Designing a minibinder for a bacterial superoxide dismutase

An exposed protein strand poses a chemical problem: its backbone needs hydrogen-bond partners to replace the water a binder displaces, while its greasy, polar and charged side chains each need suitable neighbours. Here a 75-residue minibinder meets such a site on Cu-Zn superoxide dismutase from Xanthomonadaceae. All structures and effects on binding are a computer model's judgments, not measurements.

Target sequence: MALLALAACSSDGGNKQLSVAGVSSYPASAVVKLEAKSGSQVAGELHVLSEGAGIRLRGQVSGLTANGVHAFHIHEKGDCSAADGTSAGGHFNPTAQPHGRSARGAHHLGDQDNLRANAKGVAAVDALFPGVSLGDGAVSDALGKAVIIHAGEDDYHSQPTGNAGGRIACGVIGRR

Starting binder: QLQIEAFLIRDPSGDSFILFQDPDDDVNFVRFDGEDPTEDNLSPKYIDGEEIPPEDLSPEDREILRQILERLRQQ

Structure prediction before any mutation:
């Protein structure tokens, strides 16, 4: 009982908790509309912002497995025409690095931490891709590439894909 | 006493979105028909493919949105 009191039970129970600490406003430069692949029901909309020496994707993905963990990467080809998402090719990797974990050593520029769905199968996305640019024509430029959501989870080690399994959503990074 | 961060995203299409995740782990991605969100331009559609009219939002989510909109008006 006392251990649960550490949950900061100083609230008197009136308003019950939630307050907005801040609101950050960002103009998006590009958008990703995720389309279901491999017979899934996955959908989503991600907005792409330049941030420092990288880009940030923000939005949501729905239709995931309840409480599921799903790999999430930028892929080298902006081609979502194949029903299984294979037309998008491999991970976006212009720096010729091994697969890994973003911000934790060697990794593909397109590598990213897994998405974690809530009990309703919805994941909030707030992901920084360091070193990825948008619309400048550099080798790091992700405009016109694809975002892929995988059926399985990225183990952050297996080459070349983190053993993430099939592709359940695909969307091209484009201007609206 | 729990605090959340919210994000206003202004889309090049002219719409805007508010993203927040509450302590109950619900993801809220709310669309507004215009660059400046107000109570009057809240879209009835959510991106998750489920149409949720504004009147069906939970009281807790309404209060969070009210606070977000108030902070935006003060900026």
């Amino acid at each position: 009982m006392a251990l649960l009191a550490l949950a900061a039970c100083s609230s008197d129970g009136g308003n019950k908790q939630l307050s907005v600490a801040g609101v950050s406003s960002y103009p998006a430069s590009a958008v990703v509309k995720l389309e279901a692949k491999s017979g899934s029901q996955v959908a989503g909309e991600l907005h792409v912002l330049s941030e420092g020496a990288g880009i940030r994707l923000r939005g949501q993905v729905s239709g995931l497995t309840a409480n599921g963990v799903h790999a999430f990467h930028i892929h080298e080809k902006g081609d979502c025409s194949a029903a299984d998402g294979t037309s998008a090719g491999g991970h976006f990797n212009p720096t010729a690095q091994p697969h890994g974990r973003s911000a934790r050593g060697a990794h593909h520029l397109g590598d990213q931490d897994n998405l974690r769905a809530n009990a309703k199968g919805v994941a909030a996305v707030d992901a920084l891709f360091p070193g990825v640019s948008l619309g400048d024509g550099a080798v790091s430029d992700a405009l016109g590439k694809a975002v892929i959501i995988h059926a399985g989870e990225d183990d952050y080690h297996s080459q070349p894909t983190g053993n993430a399994g099939g592709r359940i959503a695909c969307g091209v990074i484009g201007r609206r | 006493q729990l605090q959340i961060e919210a994000f206003l995203i202004r889309d090049p299409s002219g719409d805007s979105f508010i993203l927040f995740q509450d302590p109950d782990d619900d993801v809220n991605f709310v669309r507004f028909d215009g660059e400046d969100p107000t109570e009057d331009n809240l879209s009835p559609k959510y991106i998750d493919g489920e149409e949720i009219p504004p009147e069906d939002l939970s009281p807790e989510d309404r209060e969070i949105l009210r606070q977000i909109l108030e902070r935006l008006r003060q900026q």

Each mutant is made from, and compared with, the working design, meaning the best so far. Residues belong to the binder unless marked as the target's.

What do A to G at position 6 and I to N at position 9 do to target engagement? It is predicted to weaken, so both are discarded. In the first strand, A6 pairs its backbone with target G22 and S24, and I9 rests against target H47. The mutant cannot be placed reliably. Glycine may loosen the strand, and asparagine may sacrifice hydrophobic packing.

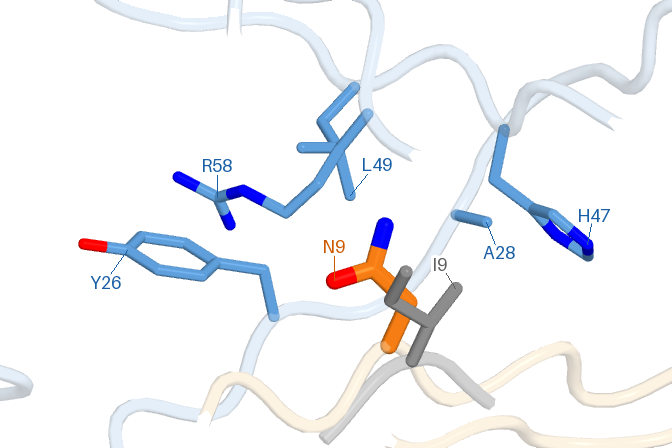
I to N at position 9, with the old side chain gray, the new one orange, and target Y26, H47 and L49 among the blue residues. Here and below, any dashes link polar atoms that lie close in one sampled model; the discussion ignores those that don't recur across predictions.

Would you keep a mutant with A to T at position 6, F to W at position 17 and D to E at position 22? Drop it; predicted binding suffers. Beforehand, A6 pairs with the target strand, F17 lies against target E45 and H47, and D22 has no lasting contact. Extra bulk may crowd the interface, but no dependable bound structure emerges to check this.

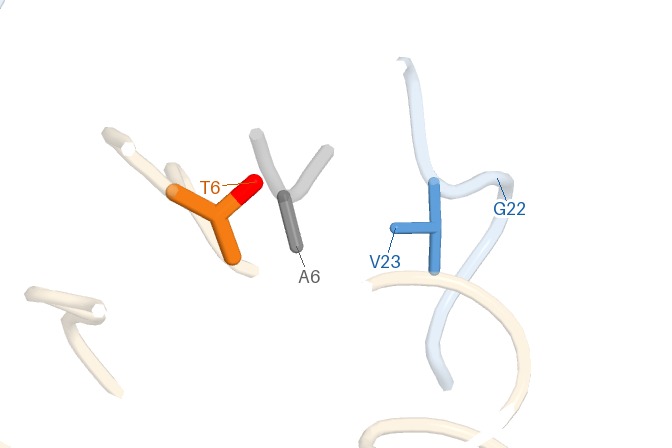
A to T at position 6, overlaid on the earlier pose beside target G22 and V23.

Is binding increased, decreased or unchanged by D to N at position 48 and P to A at position 54? Increased, by prediction, and this becomes the working design. D48 only grazes target Q60 and S62, whereas N48 hydrogen-bonds to target N118 and nestles against target K120 and V122. Position 54 stays off the interface, making the new amide the likelier contributor, though neither mutation is tested alone.

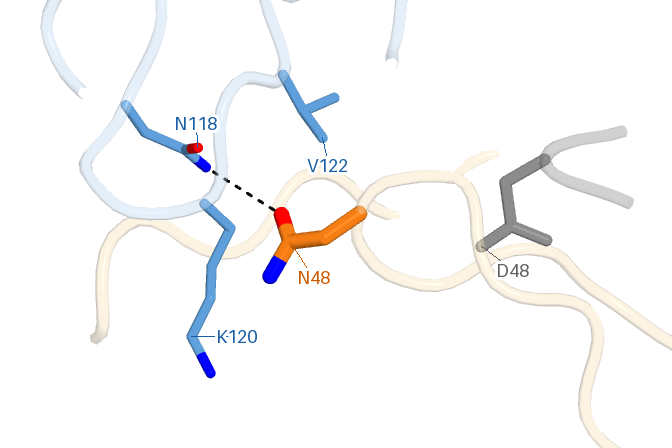
D to N at position 48 near target N118, K120 and V122, with the old binder overlaid on the new pose.

How does engagement respond to R to P at position 10 and P to E at position 12? It is expected to weaken, so the working design stands. R10 hydrogen-bonds to target S25 and pairs with the backbone of target Y26 and A28. P10 instead makes a backbone bond to target R176, while position 12 leaves target A28. Proline lacks a backbone NH, which plausibly interrupts the pairing.

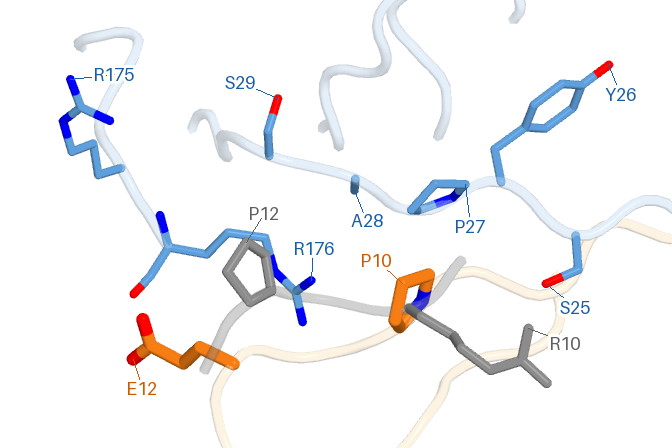
R to P at position 10 and P to E at position 12, near target S25, Y26, A28 and R176.

Would you keep P to E at position 12, N to H at position 28 and F to E at position 29? Keep them; modelled binding improves. Position 12 moves from target A28 to S29, and H28 brushes target Q60. Position 29 exchanges aromatic packing for a hydrogen bond to that glutamine, which may suit this polar patch. Elsewhere, E5, A6 and I9 gain packing, so the benefit could be shared.

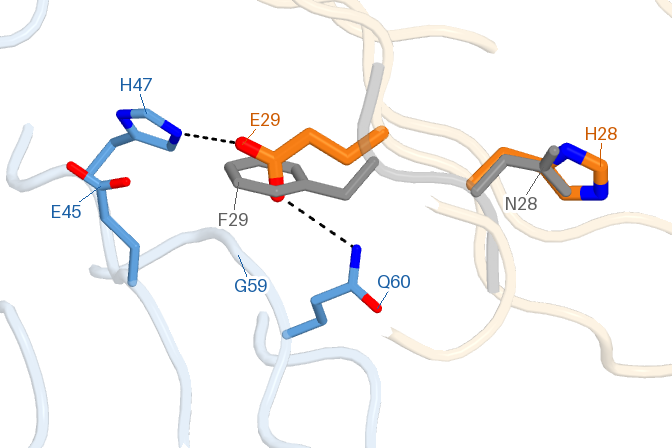
F to E at position 29 and N to H at position 28, near target E45, H47 and Q60.

How would you classify H to Q at position 28 with I to M at position 64? Predicted binding is greatly decreased, and both are dropped. H28 only skims target Q60, while I64, in the helix, contacts target L18. Flexible methionine may fit there less well than branched isoleucine, but the mutant has no trustworthy placement to show the cause.

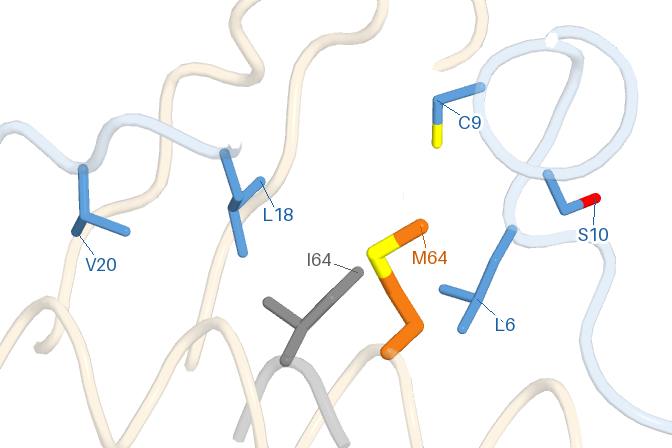
I to M at position 64, near target L18 and V20.

What follows for engagement from E to Y at position 5, R to D at position 10 and G to T at position 49? It is predicted to be far weaker, so none is kept. E5 touches target A21, R10 pairs with the target strand, and the G49 backbone bonds to target Q60. The mutant's placement is uncertain. Aspartate may disfavor the strand, or threonine may restrict the loop.

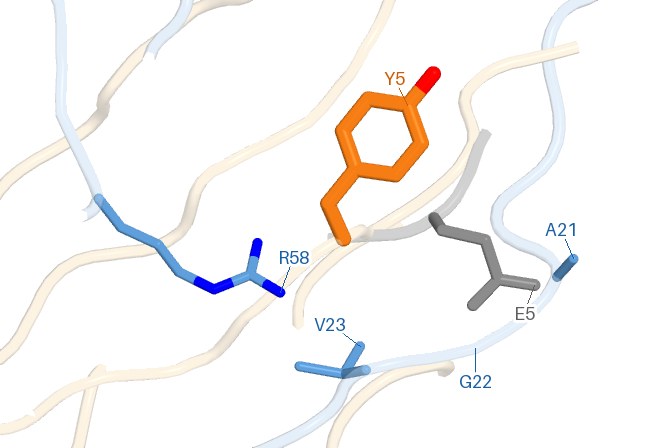
E to Y at position 5, overlaid on the earlier pose near target A21, V23 and R58.

Would you keep or drop R to P at position 10 with Q to A at position 67? Drop them; computed binding suffers badly. P10 gives up the strand bonds and merely grazes target Y26, again suggesting that proline disrupts pairing. Alanine also loses the hydrogen bond and most of the packing that Q67 makes with target V20.

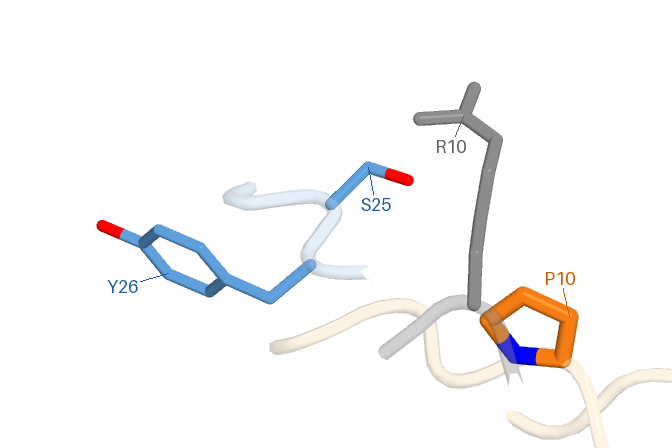
R to P at position 10, beside target S25 and Y26.

Does binding rise, fall or hold with Q to E at position 3, F to Y at position 17 and N to D at position 48? It falls in the prediction, so the working design stays. Positions 3 and 17 still touch target A21 and H47, respectively. D48 retains the asparagine's contacts and adds a salt bridge to target K120, while E29 loses its bond to target Q60. These contacts do not clearly explain the decline.

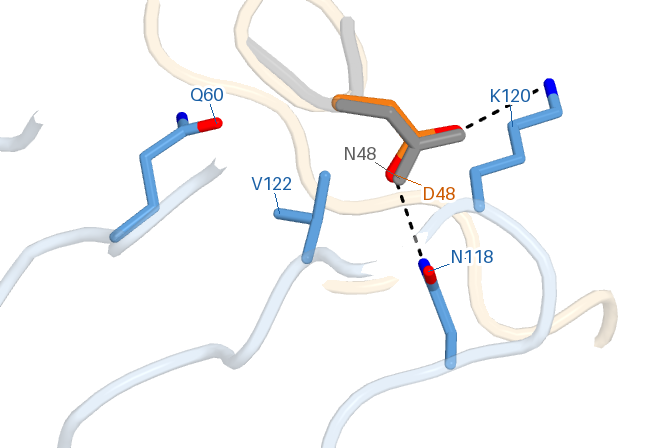
N to D at position 48, near target N118, K120 and V122.

What happens to engagement with A to T at position 6, F to P at position 7 and Q to L at position 75? The model predicts weakening, and the mutant is set aside. Position 6 loses pairing with target S24, position 7 loses packing against target S24 and Y26, and position 75 loses its bond to the backbone of target V23. Distortion of the first strand is one plausible cause.

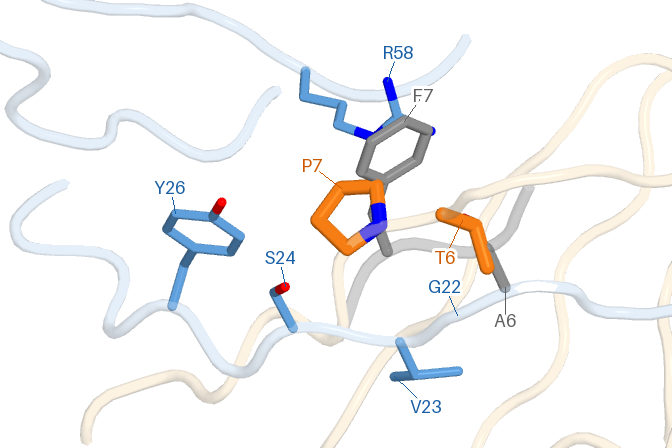
A to T at position 6 and F to P at position 7, near target G22, S24, Y26 and R58.

Would you keep L to P at position 2 with F to Y at position 17? Keep them; predicted binding improves. P2 retains contact with target L18 and pairing with target S19, but loses pairing with target Q17. Y17 lies against target H47, as phenylalanine does. No new contact explains the gain, though proline may steady this terminal loop.

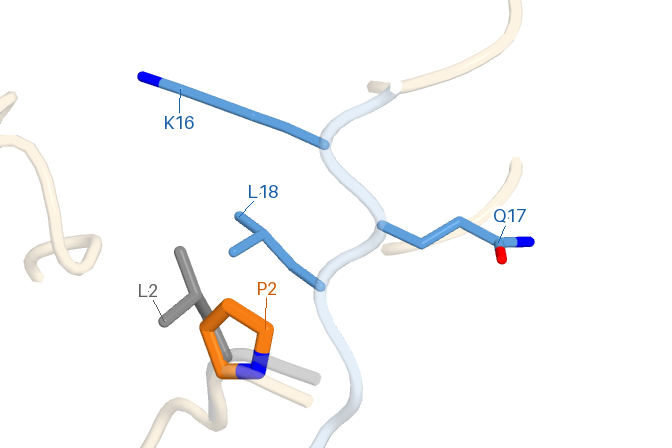
L to P at position 2, beside target K16, Q17 and L18.

Is binding increased, decreased or unchanged by Y to R at position 17 and E to S at position 29? Decreased, the model says, so neither carries forward. R17 trades ring packing against target H47 for a salt bridge with target E45, and the shorter S29 loses the hydrogen bond to target Q60. The new charge pair apparently fails to repay those losses.

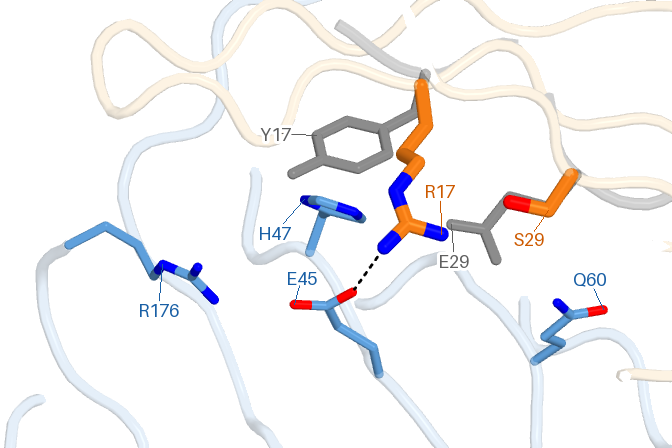
Y to R at position 17 and E to S at position 29, near target E45, H47 and Q60.

What do you expect from I to E at position 9 with Y to F at position 17? Predicted engagement is much weaker, and both are discarded. I9 fits against target Y26, H47 and L49, but E9 keeps only the histidine, which position 17 also still touches. The binder shifts, and L8 loses pairing with target Y26. A charge probably sits poorly in this largely hydrophobic spot.

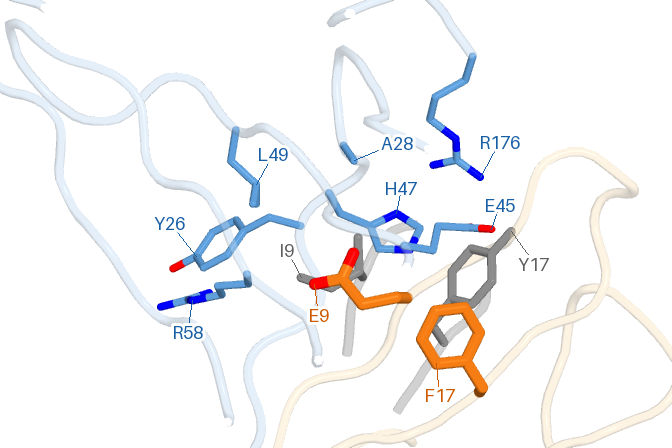
I to E at position 9 and Y to F at position 17, near target Y26, H47 and L49.

Would you keep P to G at position 2, I to E at position 4 and L to F at position 8? Drop them; expected binding suffers severely. G2 lets go of target L18 and S19. E4 preserves its backbone bonds but contacts target L18 instead of V20, while F8 retains leucine's contacts. Packing by E5, A6 and I9 also slips. Added flexibility and charge beside greasy residues may unsettle the segment.

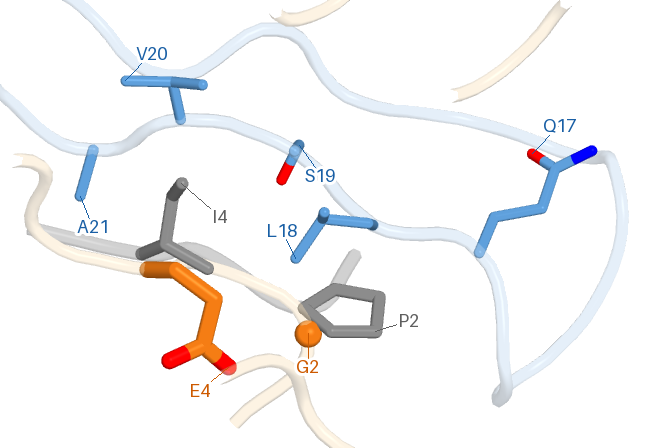
I to E at position 4 and P to G at position 2, along target Q17 to A21.

How would you classify D to L at position 15, P to S at position 44 and Y to V at position 46? Computed binding is increased, and all three are kept. L15 newly brushes target R176, position 44 stays off the interface, and position 46 still only skims target Q60. The benefit may be indirect: L19 gains packing against target H47, D26 forms a salt bridge with target K120, and E29 switches its hydrogen bond from target Q60 to H47, although I9 loses some packing.

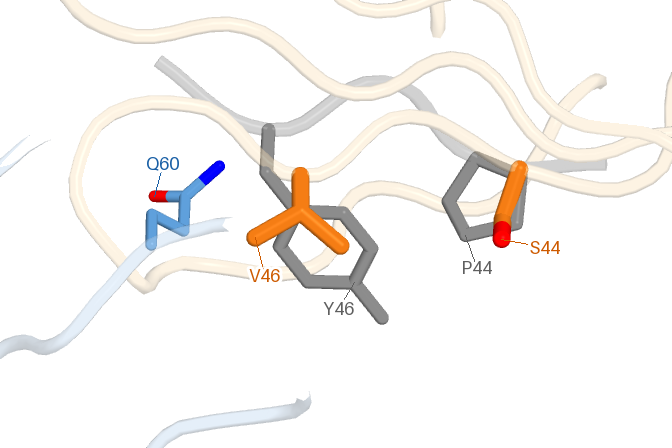
Y to V at position 46 and P to S at position 44, with target Q60.

This last working design is the best overall, with a confidently modelled interface and far better predicted binding than the start: QPQIEAFLIRDESGLSYILFQDPDDDVHEVRFDGEDPTEDNLSSKVINGEEIPAEDLSPEDREILRQILERLRQQ

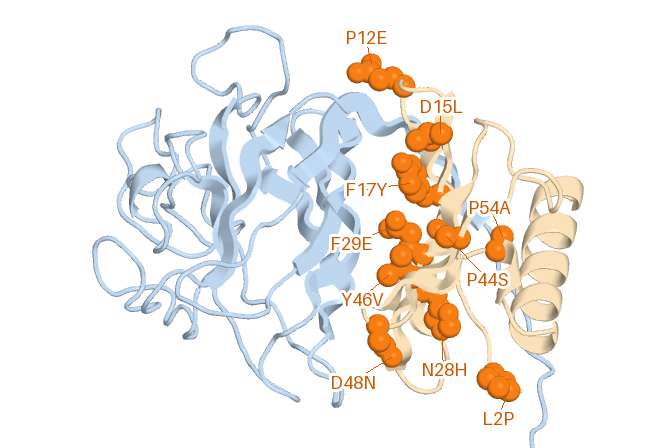
The final complex, with the target pale blue, the binder pale orange and side chains that differ from the start as orange spheres.

The predictions favor a binder whose backbone, at positions 2, 4, 6, 8, 10 and 12, pairs along target S19 to A28. They favor small alanine at 6 and hydrophobic side chains at 4, 7 and 9. Nearby, an aromatic residue at 17 covers target H47, while I64, I68 and L72 offer greasy partners to target L18, V20 and V23. At the polar flank, the favored design uses glutamate at 29 and asparagine at 48 to hydrogen-bond to target H47 and N118, respectively.

Because mutations come in groups, individual preferences remain inferences. The predictions discourage proline at strand positions 7 and 10, though loop position 2 accepts it. They also discourage polar or charged replacements for isoleucine at 4 and 9, and giving up aromatic packing at 17 for a salt bridge.